# Mutating an antibody against a bacterial nucleotidyl transferase domain

The target is a bacterial protein containing a polymerase nucleotidyl transferase domain. Its binding site centers on a helical stretch and extends over neighboring strands and loops. The binder is an antibody Fv, numbered sequentially along each chain. Every structure and binding outcome here is computed, and none has been measured.

Target sequence: MTKIEIITYLKNKKDEFYKKYGITALGLYGSYARDEATSNSDVDIFYERDKNFELQSGLDFLNIGEKLADELKVSKVDFVSLDYMNPIVKHYAKKDFIYV

Starting antibody: VH: DVQLQESGPSLVKPSQTLSLTCSVTGDSRAREFVSWIRKFPGNRLEYMGFVLYAGSAQYNPSLKSRISITRDTSKNQYYLDLNSVTTEDTATYYCANFLPGYWGQGTLVTVSA VL: DIVLTQSPATLSVTPGNSVSLSCRASQSVKNYLHWYQQKSHESPRLLIKYTTKRHSGIPSRFSGSGSGTDFTLSINSVETEDFGMYFCQQVNPNSATFGGGTKLEIK

Folding the sequences together gives this model.
């Protein structure tokens, strides 16, 4: 799975994620965004969500990382909220952010 | 890296409200989702519900008339209120995050006259 | 409601032998099936997530298999610390439910 393939996939998911989960921002960061990924690298995906959006299914929302890992055919996807990311980690990770 | 700890009374009388607190320390991702699960005598587990860090909550339909799960983000605390308890609510109560499956130690609550 | 039926209710085994624990769902849960271990006086511990994926720090003697409605937790060469309760859990958009458990005990 290449950086471009991941970005294209996320672009195609953006409308669904907005309608289903209230996700207002979506993107890639980490080793895939830096072109440093190996076969063992996690895919790091960040998101923001409209806090006033009521989830129809919170349990479905919590499985997004695994659904993405299955569809991207990778072992692990980290699906991380920008609102709750450790501030120090967020500061350094911003350099890699690729919004879709 | 995540620690969850339940606190609250160990004995509650029937018809009262059971109120428990979950204190969360460690990685900020662990605070995105906190759930409550209880284990009855006889080893049956029941998922009670969850609250998101942003405040939205969802509940097991069997409990939704009497349960409230809330949080105070300034204290990193999450709360369970279960109204109108009966002896059938006697259980060990756990708070947890959903995957990677960090669980608190659990607290036994006995509902007895 | 999705019902998870675990069998057997109790499984007696001599340390060093291998065992398989069954979890059957009343309707398909795809791969959204998780396994937990709970020893006496301890909190549940996640073993296997999404049918086959070992959680961090879980020994390789634990493995999961299955799909849809039929799932198995396998323990190769049971060790004395493995005795206790084992629960399966499903998570679908509408519910999160646990099986009734299998007690693994020394023979």
């Amino acid at each position: 799975m290449t950086k471009i393939e991941i970005i294209t996939y996320l672009k195609n998911k953006k409308d669904e994620f907005y309608k289903k989960y209230g996700i207002t921002a979506l993107g890639l960061y980490g080793s895939y965004a830096r072109d440093e990924a190996t076969s063992n690298s996690d895919v790091d995906i960040f998101y923001e969500r409209d806090k006033n959006f009521e989830l129809q299914s919170g349990l479905d929302f919590l499985n997004i990382g695994e659904k993405l890992a299955d569809e991207l055919k990778v072992s692990k996807v980290d699906f991380v909220s920008l609102d709750y990311m450790n501030p120090i980690v967020k500061h350094y990770a911003k350099k890699d952010f690729i919004y879709v | 890296d995540v620690q969850l700890q339940e606190s609250g009374p160990s004995l509650v009388k029937p018809s009262q409200t059971l109120s428990l607190t979950c204190s969360v320390t460690g990685d900020s991702r662990a605070r995105e989702f906190v759930s409550w699960i209880r284990k009855f005598p006889g080893n049956r587990l029941e998922y009670m519900g969850f609250v998101l860090y942003a405040g939205s909550a969802q509940y097991n339909p069997s409990l939704k008339s009497r349960i409230s799960i809330t949080r105070d983000t300034s204290k990193n605390q999450y709360y369970l209120d279960l109204n109108s308890v009966t002896t059938e609510d006697t259980a060990t109560y756990y708070c947890a995050n959903f995957l990677p499956g960090y669980w608190g130690q659990g607290t036994l609550v006995t509902v007895s006259a | 409601d999705i019902v998870l039926t675990q069998s057997p209710a109790t499984l007696s085994v001599t340390p060093g032998n291998s065992v398989s624990l069954s979890c059957r769902a009343s309707q398909s849960v795809k791969n959204y099936l998780h396994w937990y271990q709970q020893k006496s006086h301890e909190s549940p511990r996640l073993l296997i997530k999404y049918t086959t994926k070992r959680h961090s720090g879980i020994p390789s003697r634990f493995s999961g298999s299955g799909s849809g409605t039929d799932f198995t937790l396998s323990i190769n060469s049971v060790e004395t610390e493995d005795f206790g309760m084992y629960f399966c859990q499903q998570v679908n958009p509408n519910s999160a439910t646990f099986g009734g458990g299998t007690k693994l005990e020394i023979k």

Initially, the heavy chain meets target Y84, D78 and L62, the light chain meets N63 and E66, and both touch L59. Each candidate is made from, and compared with, the best design so far, called the reference.

## Candidate 1

Up, down or flat: binding after heavy-chain S56Y?

Prediction: Up. Serine at this CDR-H2 position makes no lasting contact. Tyrosine lies against target L55 and G58 and hydrogen-bonds to the G58 backbone, so the larger side chain probably helps by reaching unused surface. S56Y enters the reference.

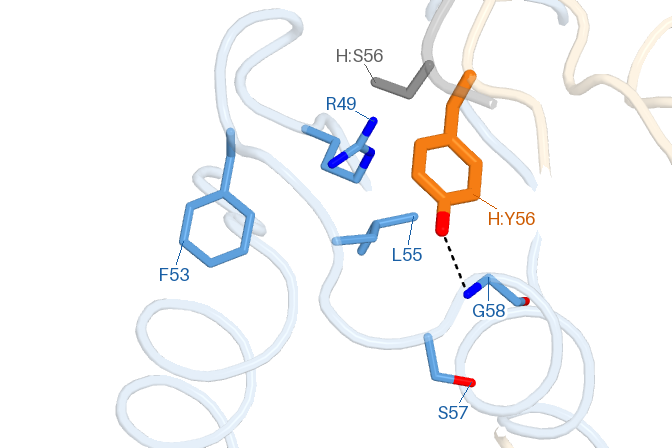
Heavy-chain S56Y near target L55, S57 and G58, with the old side chain gray, the new one orange and target residues blue. These views use one predicted model apiece and draw its polar contacts as dashes; the text follows the consensus of the predictions, so the two can differ.

## Candidate 2

Does heavy-chain Y56H with light-chain Y50L/N92S/S95D retain, exceed or fall short of the reference's binding?

Prediction: It falls far short. No reliable binding arrangement emerges. The mutations remove two interface tyrosines, one at target L55 and G58 and one at N63 and E66. That is a plausible cause, but the four effects cannot be separated.

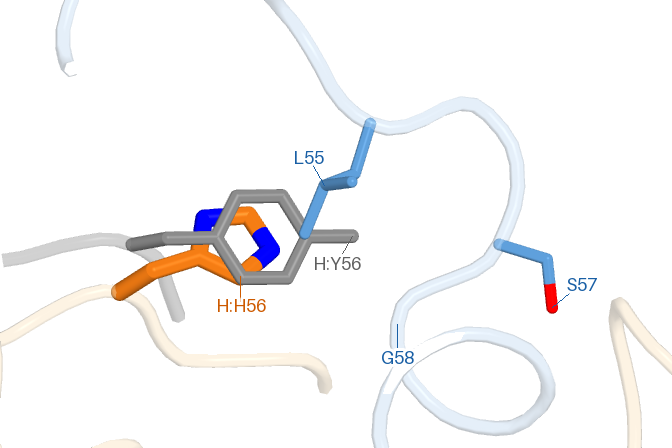
Heavy-chain Y56H beside target L55, S57 and G58.

## Candidate 3

Is heavy-chain Y53F an improvement over the reference?

Prediction: No, it is a step backward. Either ring in CDR-H2 rests on target Y84, so that contact does not explain the decline. Indirect changes may matter: heavy-chain A54 loses its backbone hydrogen bond to Y84, and light-chain K49 replaces K53 as the salt-bridge partner of target E66.

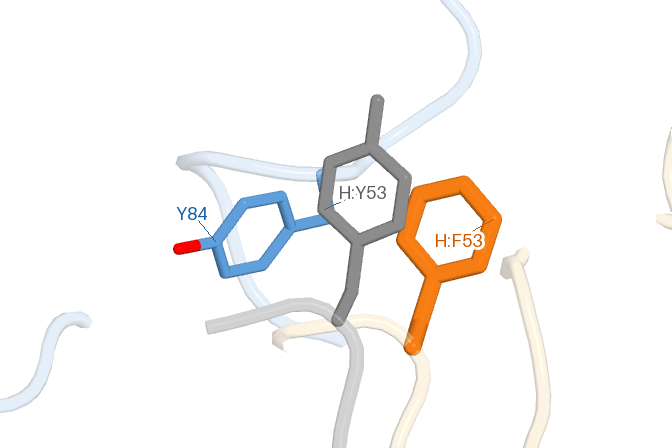
Heavy-chain Y53F beside target Y84.

## Candidate 4

Would heavy-chain S28K make binding worse or better?

Prediction: Worse. Serine in CDR-H1 sits against target N86, which lysine only grazes. Heavy-chain hydrogen bonds to target Y84 and G58 also disappear, although the light chain gains salt bridges. A long, flexible side chain seems to fit this loop poorly.

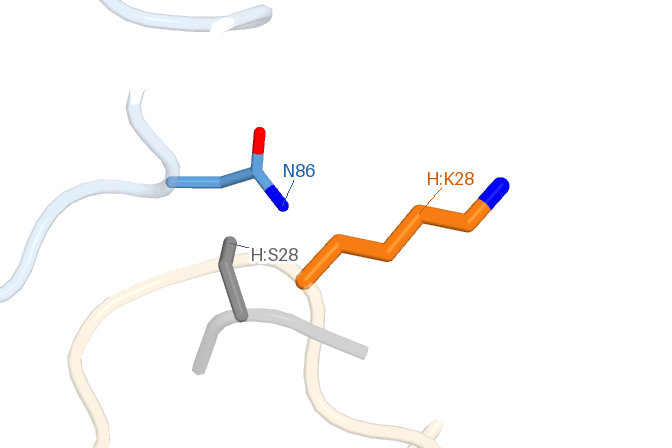
Heavy-chain S28K beside target N86.

## Candidate 5

Does heavy-chain Y56K help the antibody stick to the target?

Prediction: No, it weakens binding. Lysine forms a salt bridge with target E54 but gives up tyrosine's contacts with L55 and G58, including the hydrogen bond. The charge pair apparently cannot make up for that closer fit.

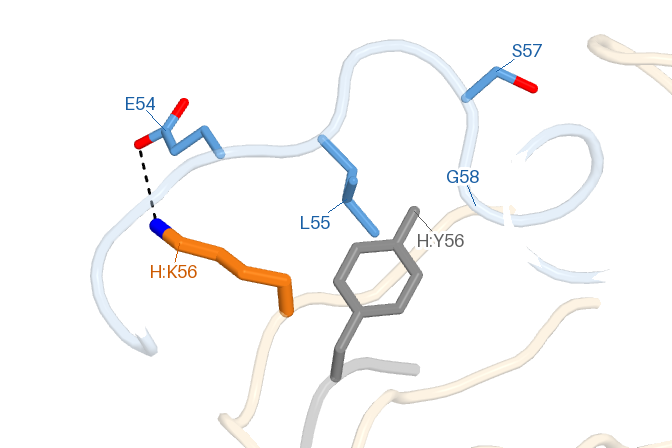
Heavy-chain Y56K near target E54, L55, S57 and G58.

## Candidate 6

With light-chain N31K, does the antibody become less sticky?

Prediction: No, it becomes stickier. Asparagine in CDR-L1 hardly reaches target E66 and D70, whereas lysine forms salt bridges with both. These acids lie a helical turn apart, which probably lets one long, positive side chain serve the pair. N31K is carried forward.

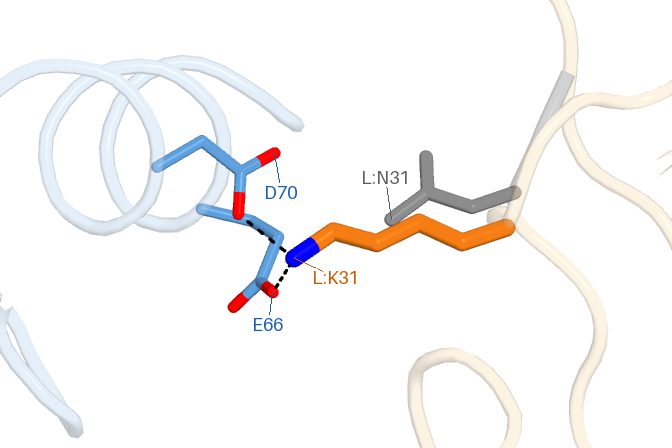
Heavy-chain residues aside, this close-up shows light-chain N31K with target E66 and D70.

## Candidate 7

Does binding go up, go down or stay flat after heavy-chain S28P/Y53F/G55R with light-chain N92D?

Prediction: Up. Heavy-chain P28 still touches target N86, though without serine's hydrogen bond, and neighboring R29 gains a backbone hydrogen bond with target Y84. Heavy-chain F53 shifts from target Y84 to R49 and F61. The new arginine and aspartate make little or no contact.

All four mutations enter the reference, and none can take sole credit. Y53F was unfavorable alone, so its effect may depend on its neighbors.

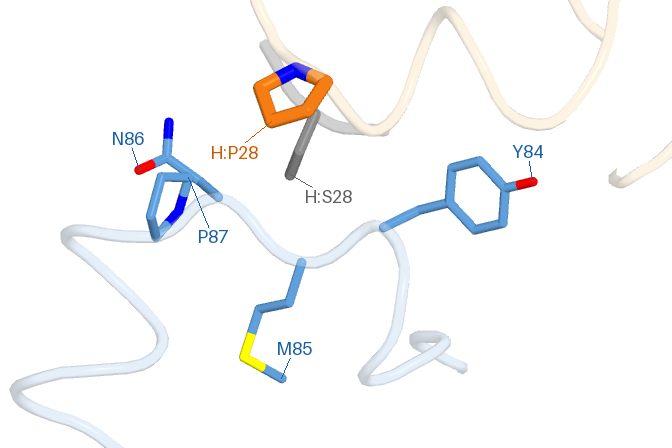
Heavy-chain S28P beside target Y84, M85, N86 and P87.

## Candidate 8

Does heavy-chain F33I/Y56F with light-chain Y50R/A96Q match, surpass or trail the reference?

Prediction: It trails by a wide margin. The complex has no dependable pose. Three aromatic contacts are altered together: heavy-chain F33 on target L62, heavy-chain Y56 on L55 and G58, and light-chain Y50 on N63 and E66. Which change matters most is unresolved.

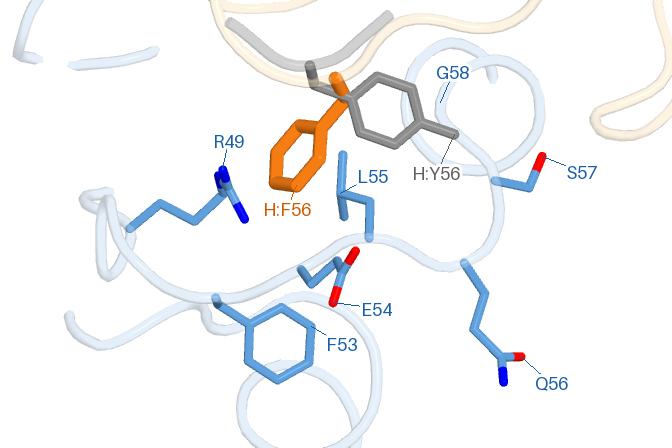
Heavy-chain Y56F, overlaid on the earlier design's pose, near target L55, S57 and G58.

## Candidate 9

Does light-chain V91I improve on the reference?

Prediction: No, it is on par. Valine and isoleucine in CDR-L3 both nestle against target L59, and the extra carbon seems to add little to this hydrophobic contact. Valine stays.

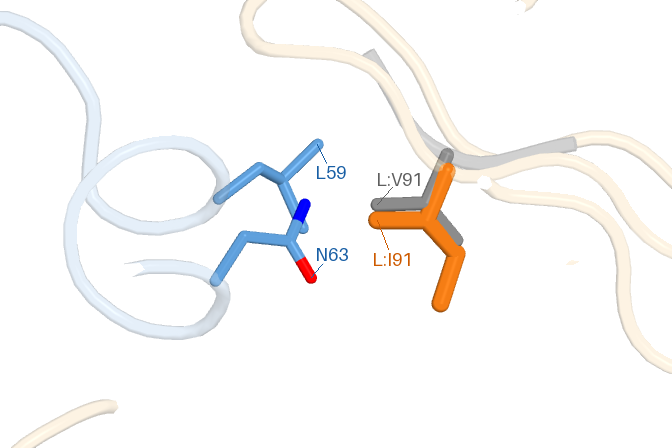
Light-chain V91I near target L59 and N63.

## Candidate 10

Would binding be worse or better with heavy-chain P100R?

Prediction: Better. Proline in CDR-H3 has no persistent contact, and arginine only brushes target D78, so direct contacts explain little. Charge attraction or a loop adjustment may contribute, as heavy-chain L99 now meets target L62 and light-chain Y32 meets E66. P100R joins the reference.

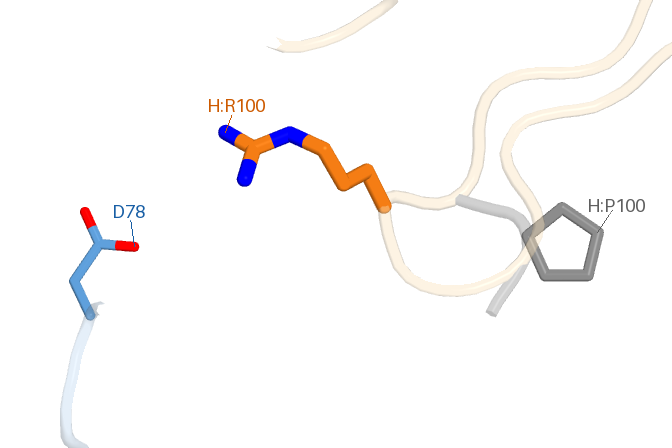
Heavy-chain P100R near target D78, with the old binder overlaid on the new pose.

## Candidate 11

Does light-chain Y50L make the antibody stick better?

Prediction: No, binding worsens. Leucine in CDR-L2 preserves the contact with target E66 but, having no polar group, loses tyrosine's hydrogen bond to N63. Light-chain K31 also sits less snugly on E66. This polar part of the helix appears to want more than hydrophobic bulk.

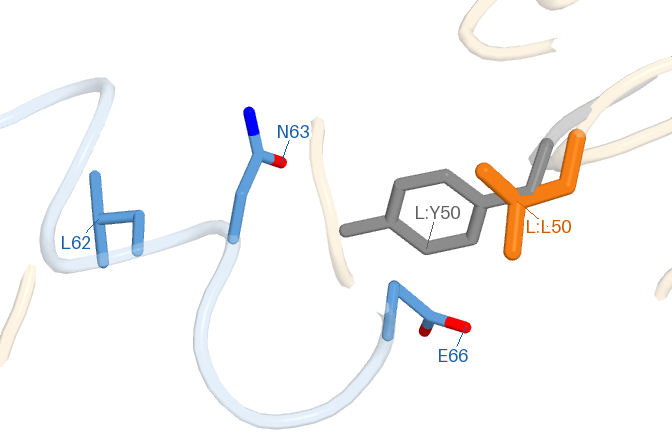
Light-chain Y50L near target L62, N63 and E66.

## Candidate 12

Does heavy-chain F53V leave the antibody less sticky?

Prediction: Yes, less sticky. In the reference, phenylalanine touches target R49, F61 and Y84. Valine holds on to none of them, probably because it is too short, and heavy-chain E32 loses its hydrogen bond to target Y47.

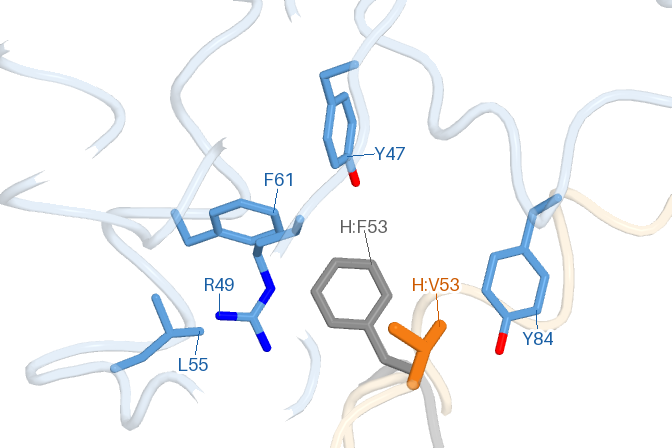
Heavy-chain F53V among target Y47, R49, F61 and Y84.

## Candidate 13

Up, down or flat: binding after light-chain K53R?

Prediction: Flat. Arginine in CDR-L2 keeps the salt bridge to target E66 and the hydrogen bond to the S75 backbone, while its packing moves from E66 to K76. Either positive side chain seems adequate, and lysine stays.

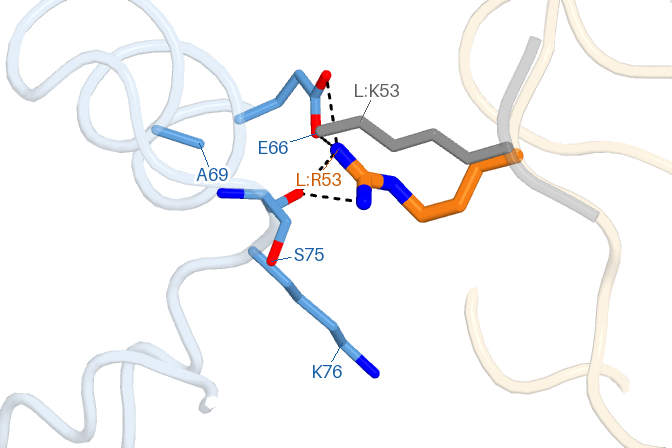
Light-chain K53R near target E66, S75 and K76.

## Candidate 14

Does heavy-chain F53Y/Y56F with light-chain Y32D/N94K retain, exceed or fall short of the reference's binding?

Prediction: It falls far short. Heavy-chain Y53 gains a hydrogen bond to target R49 but leaves F61. Heavy-chain F56, lacking a hydroxyl, still covers target L55 and G58 but loses the hydrogen bond.

Light-chain D32 gives up tyrosine's packing on target N63 and E66 and brings negative charge toward an acidic surface, while light-chain K94 stays peripheral. Several of these changes could contribute.

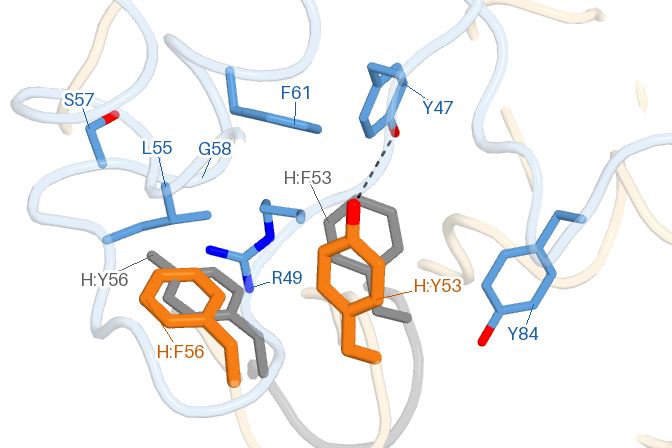
Heavy-chain F53Y/Y56F near target R49, L55, G58, F61 and Y84.

## Candidate 15

Is heavy-chain P28S with light-chain V91I/P93K/S95P an improvement?

Prediction: No, it is about level. Heavy-chain S28 trades proline's packing for hydrogen bonds to the backbone of target Y84, M85 and N86. In CDR-L3, I91 swaps contact with target L59 for a backbone hydrogen bond to N63, K93 loses proline's contacts with target S57 and D60, and P95 makes no stable contact. Gains and losses may cancel, and the reference stands.

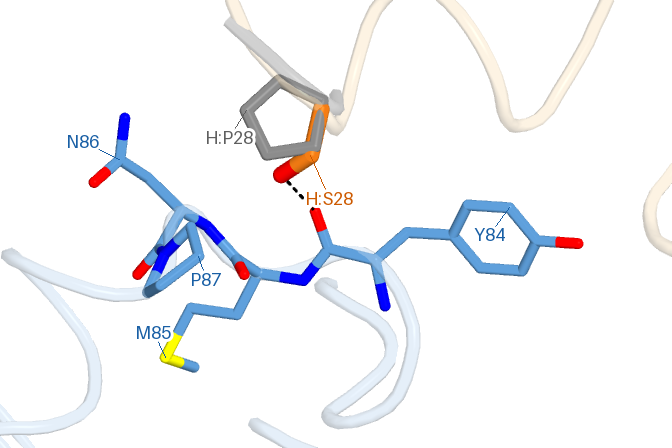
Heavy-chain P28S beside target Y84, M85, N86 and P87.

## What the predictions favor

The best design is candidate 10, carrying heavy-chain S28P/Y53F/G55R/S56Y/P100R and light-chain N31K/N92D. It is predicted to bind far better than the starting antibody, with a confidently modelled interface.

Final antibody: VH: DVQLQESGPSLVKPSQTLSLTCSVTGDPRAREFVSWIRKFPGNRLEYMGFVLFARYAQYNPSLKSRISITRDTSKNQYYLDLNSVTTEDTATYYCANFLRGYWGQGTLVTVSA VL: DIVLTQSPATLSVTPGNSVSLSCRASQSVKKYLHWYQQKSHESPRLLIKYTTKRHSGIPSRFSGSGSGTDFTLSINSVETEDFGMYFCQQVDPNSATFGGGTKLEIK

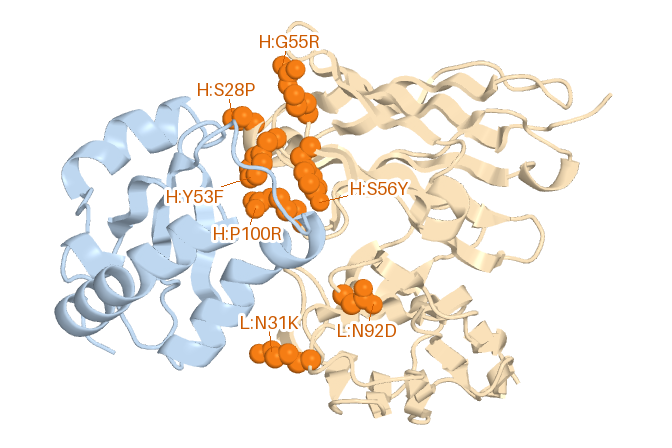
The final complex, with the target pale blue, the binder pale orange and side chains that differ from the start as orange spheres.

On the heavy chain, the predictions favor tyrosine at 56 against target L55 and G58, an aromatic ring at 53 near R49, F61 and Y84, and compact proline or serine at 28 beside N86. Arginine at 100 is favored for less certain reasons. Heavy-chain R29 and E32, paired with target D78 and Y47, were never varied.

On the light chain, they favor lysine at 31 for target E66 and D70, lysine or arginine at 53 for E66, and tyrosine at 50 for N63. Target L59 and L62 are covered by hydrophobic side chains, including light-chain V91 (isoleucine does as well) and heavy-chain F33, F50 and L99.

The predictions argue against lysine at heavy-chain 28 or 56, valine at heavy-chain 53 and leucine at light-chain 50. Above all, they disfavor replacing several interface aromatics at once, a feature of every candidate with a large predicted loss.